How does a binder grip a surface where exposed carboxylates sit among small and greasy side chains? Nonpolar patches reward being covered, but a polar group stripped of water needs a new partner. That is the problem posed by a largely helical face of a YybH family protein from Micrococcales.

Target sequence: MASRQRRREIKEHTPAARALADLIGATNTHDFDMVSPLLAPDVVYHFTDETVRGRAAAREYFERTWHTVRDEEYGIEDVEWLVSSEATAVASYRFVWRGIIDGLPRSGSGRATNVFVRAAENRWLLAHEHLSPEPGAT

Starting nanobody: EVQLVESGGGLVQPGGSLRLSCAASDYTDDISLEGWYRQAPGKGREFVAAIGSSDYTNYADSVKGRFTISRDNSKNTVYLQMNSLRAEDTAVYYCAAPGSVDSGLAYWGQGTQVTVSS

Here is the predicted structure of the unmutated complex.
Amino acid sequence: MASRQRRREIKEHTPAARALADLIGATNTHDFDMVSPLLAPDVVYHFTDETVRGRAAAREYFERTWHTVRDEEYGIEDVEWLVSSEATAVASYRFVWRGIIDGLPRSGSGRATNVFVRAAENRWLLAHEHLSPEPGAT
Amino acid sequence: EVQLVESGGGLVQPGGSLRLSCAASDYTDDISLEGWYRQAPGKGREFVAAIGSSDYTNYADSVKGRFTISRDNSKNTVYLQMNSLRAEDTAVYYCAAPGSVDSGLAYWGQGTQVTVSS
């Protein structure tokens, strides 16, 4: 009960917070056509294992990851908005994931920074995501 | 049990219009994204349109300018208004939403048939 109400309140606070919620939900569809409209055309991802630029490269990375990590669930915790302006918003959070790799349960977590920008028609798009490992992880 | 129920399909002549509805039973306000997909005979399922919690929308190029997706939160319903229909729009239309299930889009309706024929 509280989690459903809390999710609604987060969605209604700022357009960027709604865009982040949509991005997480879209990621869990495992369909890049649901993700693509939430990304800037020139989005830059610094994943822990690879840097990709633009929607086409992002599609290739996401689709490869969903194929490799079966039944992946991706989540975020401890969201902090470091910048919230009329044109730019920056969030910091802990990401967590779980799935099945080569038939075995696997999971991981780390830290993320997202930069959202306001585009035409008041759309808020992910311009940049930077991931780093958990502190002390090897 | 959570279900998505499509309605509004039917037979229509080229150039006609239909409005599809996708109602969620036993859902509250947890659906952040909803999409419409279609599958024509002998083809794979293809993306049609999506609407996010911020009311951001996206459309496949083949339907842009002819179809409009919208949401009525008071009815927990998403609509797909289809105008200027063409024979190539003939398909079973499905609405879908993400969930906690691990197969991607976790909730699918049973589909509603749209047939565009003279």
């Amino acid at each position: 009960m509280a989690s459903r109400q809390r999710r609604r309140e987060i969605k209604e606070h700022t357009p960027a917070a709604r865009a982040l919620a949509d991005l997480i939900g879209a990621t869990n569809t495992h369909d890049f056509d649901m993700v693509s409209p939430l990304l800037a055309p020139d989005v830059v991802y610094h994943f822990t294992d690879e840097t990709v630029r633009g929607r086409a490269a992002a599609r290739e990375y996401f689709e490869r990851t969903w194929h490799t990590v079966r039944d992946e669930e991706y989540g975020i915790e401890d969201v902090e908005w470091l910048v919230s302006s009329e044109a730019t918003a920056v969030a910091s959070y802990r990401f967590v994931w779980r799935g099945i790799i080569d038939g075995l349960p696997r999971s991981g977590s780390g830290r993320a920074t997202n930069v959202f920008v306001r585009a035409a028609e008041n759309r808020w798009l992910l311009a940049h995501e930077h991931l780093s490992p958990e502190p002390g992880a090897t | 049990e959570v279900q998505l129920v499509e309605s509004g399909g039917g037979l229509v002549q080229p150039g006609g219009s239909l409005r599809l509805s996708c109602a969620a039973s036993d859902y509250t306000d947890d659906i952040s994204l909803e999409g419409w997909y279609r599958q024509a005979p002998g083809k794979g399922r293809e993306f049609v349109a999506a609407i996010g919690s911020s009311d951001y929308t996206n459309y496949a190029d083949s339907v842009k300018g002819r179809f409009t997706i919208s949401r009525d939160n008071s009815k927990n319903t998403v609509y797909l208004q289809m105008n200027s229909l063409r024979a190539e729009d003939t398909a079973v239309y499905y609405c879908a939403a993400p969930g906690s299930v691990d197969s991607g889009l976790a909730y699918w309706g049973q589909g509603t048939q749209v047939t565009v024929s003279s």

All structures and binding effects here are inferred by computation, and none is observed. Numbering runs sequentially along each chain, without an antibody scheme. Substitutions are always in the binder, and the residues they contact are the target's. Each design modifies the baseline, the best so far, beginning with the starting nanobody.

## Design 1

Q: What binding outcome is expected from I31Y and P98K?

A: Likely impaired, so the baseline stays. In CDR3, P98 packs against target G25 and T29, while I31 in CDR1 has no lasting contact. The variant has no reliable placement. A charged lysine may suit that shallow patch poorly, but tyrosine could also be responsible.

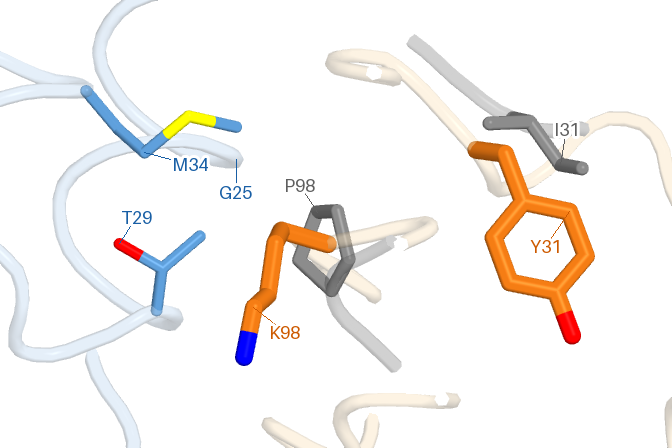
P98K and I31Y overlaid on the earlier pose near G25, T29 and M34, with old side chains gray, new ones orange and target residues blue. These views use one predicted model apiece and draw its polar contacts as dashes; the text goes by what most predictions agree on, which may be fewer bonds.

## Design 2

Q: Are N58R and L105A expected to enhance or reduce affinity?

A: Expected to enhance it greatly, and both enter the baseline. In CDR2, N58 rests on target P37; arginine instead forms salt bridges with D31 and D33 and packs on D33 and M34. Shortening L105 in CDR3 trades T29 for a grazing contact with E73. The pose shifts, and binder S32 gains hydrogen bonds to D22. Charge pairing is a plausible contributor, though neither substitution is tested alone.

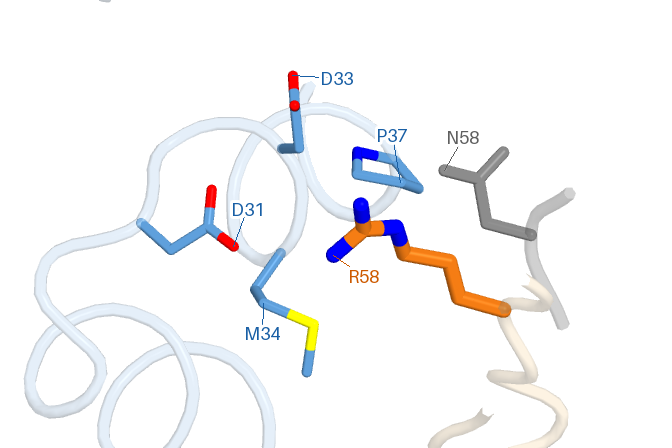
N58R with target D31, D33, M34 and P37.

## Design 3

Q: How do L33I, G52F and S100T alter recognition of the target?

A: Predicted recognition is about unchanged, and none is kept. I33 in CDR1 adds D22 to leucine's contacts with G25, A26 and M34. In CDR2, G52 only brushes D22, whereas phenylalanine covers D22, M34 and L38. Position 100 in CDR3 remains marginal. The pose moves and binder S32 loses its bonds to D22, so gains and losses may cancel.

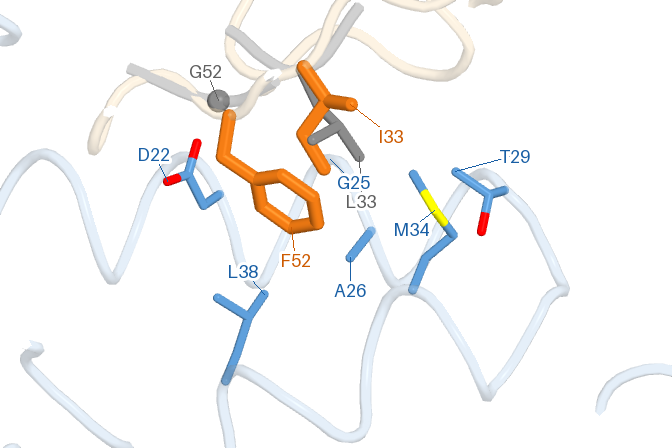
L33I and G52F with target D22, G25, A26, M34 and L38.

## Design 4

Q: How is binding likely to fare with L33I and D102V?

A: Likely much impaired; the baseline stands. Here I33 reaches D22 and G25 but lets go of A26 and M34. Valine, replacing an unengaged CDR3 aspartate, only skims G75, I76 and V96. In the shifted pose, binder P98 leaves G25 and N28, and G99 loses its bond to N28. Loosening this central grip may explain the decline.

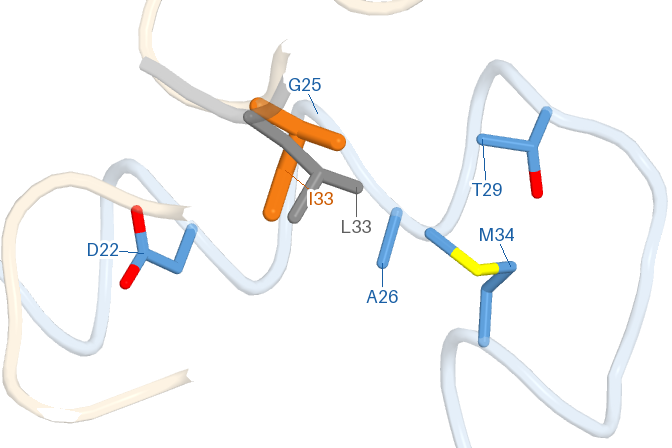
L33I with target D22, G25, A26 and M34.

## Design 5

Q: Should G52V and P98V raise or lower affinity?

A: They are expected to lower it sharply and are dropped. G52 lies lightly against D22, and P98 covers G25, N28 and T29. No dependable pose emerges for the variant, so contacts cannot explain the result. Both substitutions change backbone preferences, which might reshape the loops.

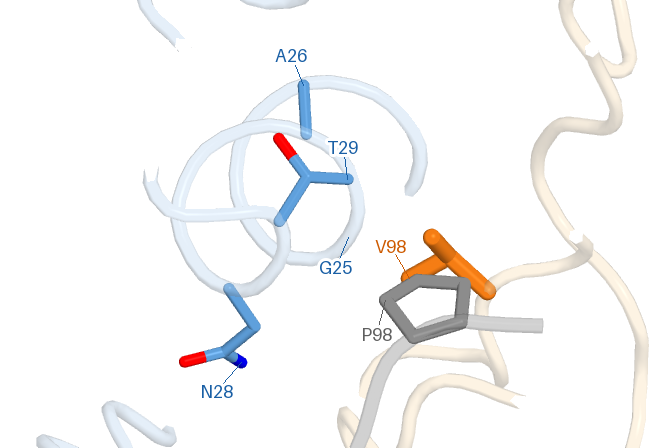
P98V with target G25, A26, N28 and T29.

## Design 6

Q: What do G52F, P98F and D102V do to recognition?

A: Predicted recognition improves, and all three join the baseline. F52 again spans D22, M34 and L38, while F98 keeps proline's three partners. The previously idle position 102 now packs on strand residues E73, Y74, V96 and R98. As the pose shifts, binder S100 pairs backbones with I76, though S32 loses its bonds to D22. G52F and D102V both appeared earlier without improvement, so their value seems to depend on context.

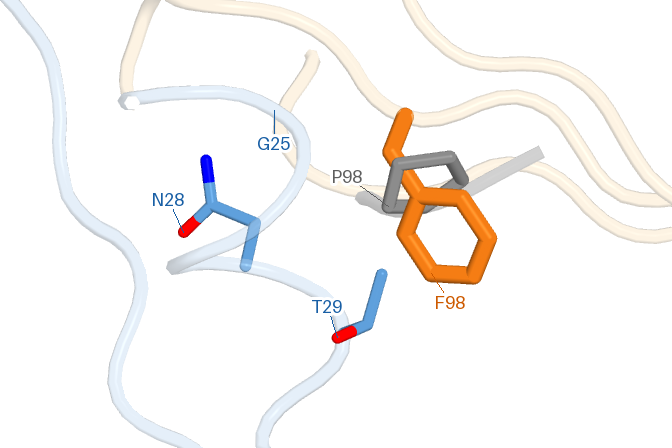
P98F with target G25, N28 and T29.

## Design 7

Q: What is the expected effect of T28D and S53D on binding?

A: Likely impaired, leaving the baseline in place. S53 in CDR2 hydrogen-bonds to the R18 backbone and, through both side chain and backbone, to D22. Aspartate keeps the backbone bond to D22 and forms a salt bridge with R8. Position 28 in CDR1, previously free, grazes R7. The binder shifts and loses its pairing with I76, suggesting that new salt bridges need not repay a disturbed fit.

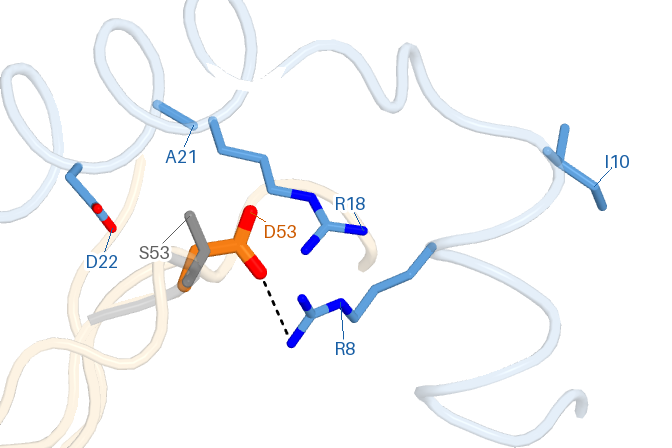
S53D with target R8, R18 and D22.

## Design 8

Q: Do D26Y and F98E look affinity-enhancing or affinity-reducing?

A: Strongly reducing, by prediction, so neither stays. Position 26 in CDR1 makes no stable contact either way. Glutamate at 98 retains only G25, giving up N28 and T29; binder G99 also loses N28, and V102 loses E73 and Y74. Replacing a broad ring with a carboxylate probably unsettles CDR3.

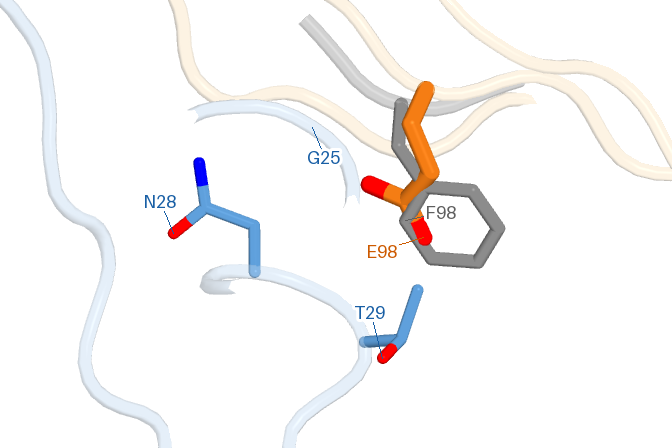
F98E with target G25, N28 and T29.

## Design 9

Q: How does recognition respond to Y27D, S54H and R58H?

A: It is predicted to worsen, and the baseline holds. Position 27 in CDR1 loses a faint contact with R6. Histidine at 54 in CDR2 packs on R18 and still hydrogen-bonds to D22, but loses serine's backbone bond. H58 keeps only M34, without the salt bridges to D31 and D33. Weaker engagement of these aspartates is one possible cause.

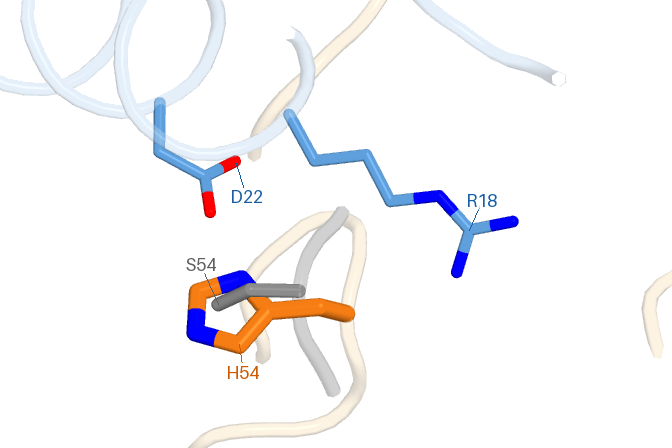
S54H with target R18 and D22.

## Design 10

Q: Where do S32V, S53N and F98N leave expected binding?

A: Likely below the baseline, which is retained. Valine at 32 in CDR1 still packs on A21 but cannot make serine's hydrogen bond to its backbone. N53 bonds through its backbone to R18 and D22, losing the side-chain bond to D22. N98 keeps the ring's partners and adds a bond to the N28 backbone, apparently too little compensation.

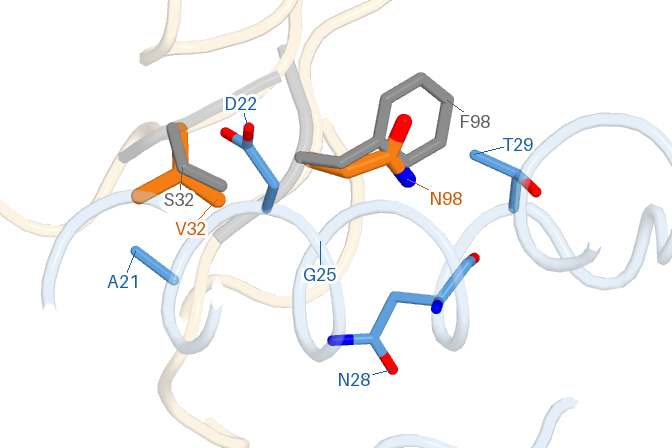
F98N and S32V with target A21, G25, N28 and T29.

## Design 11

Q: Is affinity expected to rise or fall with S32Q, A50G and S53P?

A: Expected to fall steeply, so all are discarded. In the baseline, S32 bonds to A21, A50 in CDR2 touches M34, and S53 bonds to R18 and D22. The variant cannot be placed with confidence. Proline lacks both serine's hydroxyl and its backbone NH, a plausible but unisolated liability.

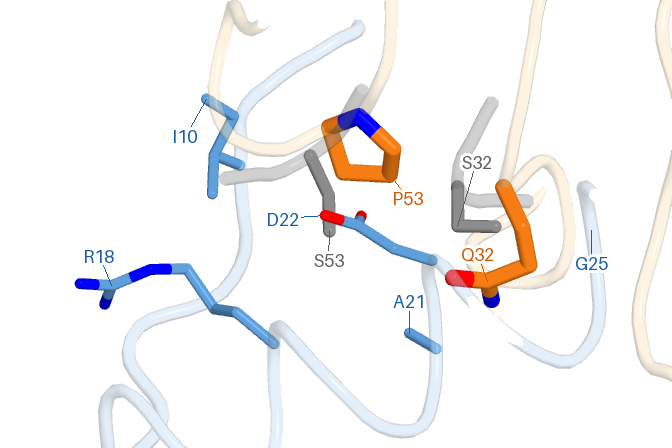
S53P and S32Q with target R18, A21 and D22.

## Design 12

Q: How do Y56A and R58G change recognition?

A: Predicted recognition worsens greatly; neither is adopted. Alanine at 56 in CDR2 gives up tyrosine's packing on P37. Glycine at 58 abandons D31 and D33 and hardly reaches M34. The pose shifts, and binder L33 and A50 also leave M34. These two long side chains appear to support this edge of the interface.

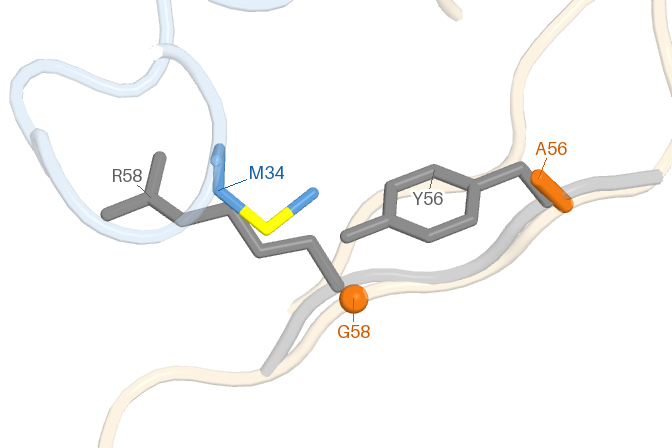
R58G and Y56A near target M34, with the old binder laid onto the new pose.

## Design 13

Q: What outcome is expected for F52Y, G99Q and V102Q?

A: Binding is likely comparable, and the baseline is unchanged. Y52 preserves the ring's packing and adds a hydrogen bond to the M34 backbone. Q99 in CDR3 keeps glycine's backbone bond to N28. Q102 surrenders valine's strand contacts and just brushes G75, while binder R58 loses its bridge to D31. The new bonding may offset these losses.

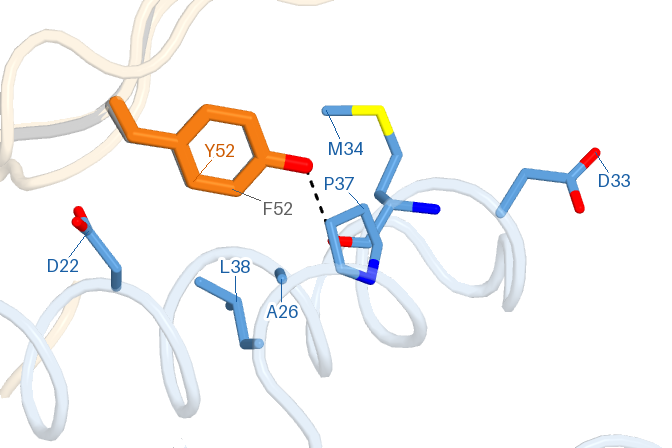
F52Y with target D22, M34 and L38.

## Design 14

Q: Are L33I, R58K and S100T expected to strengthen or weaken binding?

A: Expected to strengthen it, and all three enter the baseline. I33 exchanges M34 for D22, keeping G25 and A26. T100 retains I24 and the backbone pairing with I76, and adds packing on A21, plausibly through its extra methyl. K58 packs on D33 and M34 without arginine's salt bridges, so those bridges appear dispensable here. No single substitution can claim the gain.

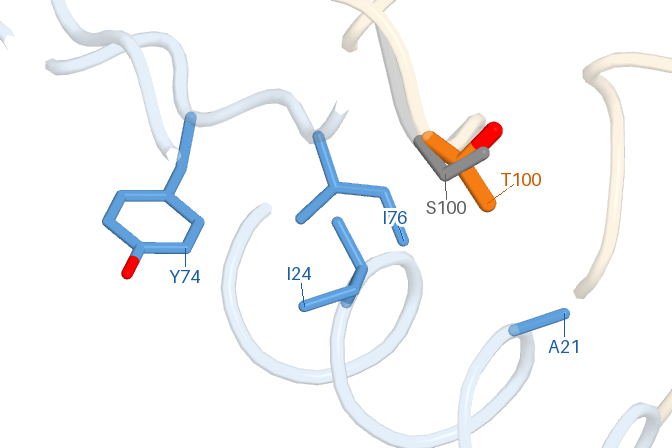
S100T with target A21, I24 and I76.

## Design 15

Q: What happens to recognition with F52W, Y56S and F98L?

A: It is predicted to worsen markedly, and none is carried forward. Three rings change: F52 on D22, M34 and L38; Y56 on P37; and F98 on G25, N28 and T29. The modelled variant finds no convincing pose. Tryptophan may crowd its site while serine and leucine cover too little, but contacts cannot settle this.

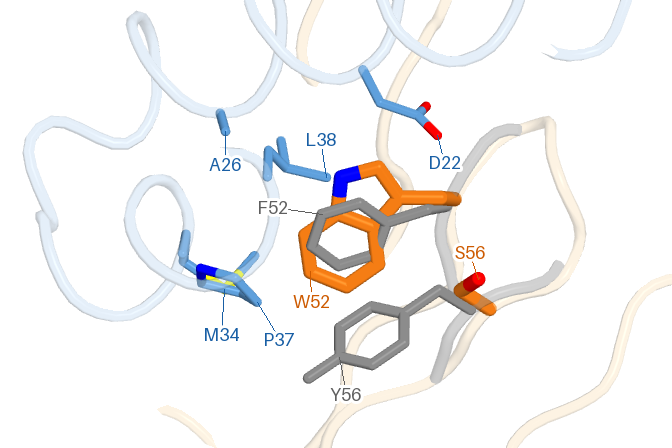
F52W and Y56S overlaid on the earlier pose near target D22, M34, P37 and L38.

## Design 16

Q: How should binding compare after I33V, S54T and F98V?

A: Likely much impaired, so the baseline remains. V33 keeps only G25, losing D22 and A26. T54 preserves serine's bonds to D22 and adds R18. V98 loses T29, binder G99 releases N28, and V102 leaves E73 and Y74. This resembles the losses in design 8, suggesting that F98 helps position CDR3.

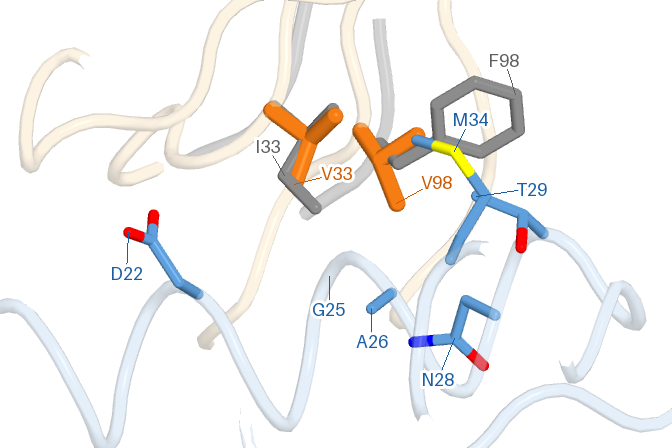
I33V and F98V with target D22, G25, A26, N28 and T29.

## What the target wants

Design 14 is the best overall, with a confidently modelled interface and predicted binding far better than at the start. It carries L33I, G52F, N58K, P98F, S100T, D102V and L105A.

Final sequence: EVQLVESGGGLVQPGGSLRLSCAASDYTDDISIEGWYRQAPGKGREFVAAIFSSDYTKYADSVKGRFTISRDNSKNTVYLQMNSLRAEDTAVYYCAAFGTVVSGAAYWGQGTQVTVSS

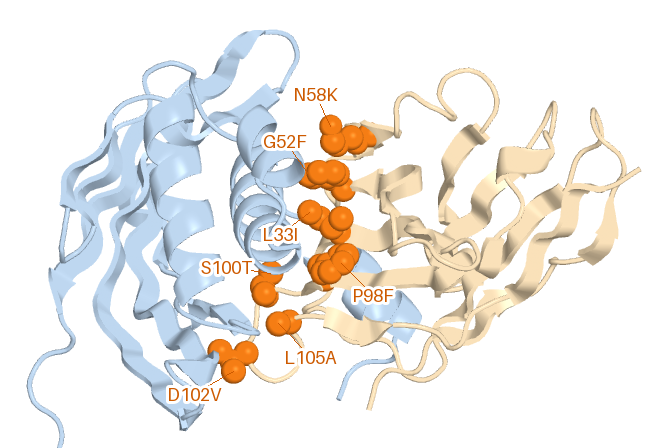
The final complex, target pale blue and binder pale orange, with side chains that differ from the start as orange spheres.

The predictions favor broad cover of the target's helices: phenylalanine at binder position 98 over G25, N28 and T29, isoleucine or leucine at 33, phenylalanine or perhaps tyrosine at 52 over M34 and L38, and tyrosine at 56 on P37. They favor serines at 32, 53 and 54 for hydrogen bonds to A21, R18 and D22, and a long, basic residue at 58 beside D33 and M34. In CDR3, the preferred arrangement has backbone bonds from 99 to N28 and from 100 to I76, with threonine at 100, valine at 102 on the strands and alanine at 105.

Designs are predicted to fare worse with charged or smaller replacements for F98, loss of the serine hydroxyl at 53, or shortened side chains at 33, 56 and 58. Since substitutions always come in groups, these preferences are best read as features of a combination.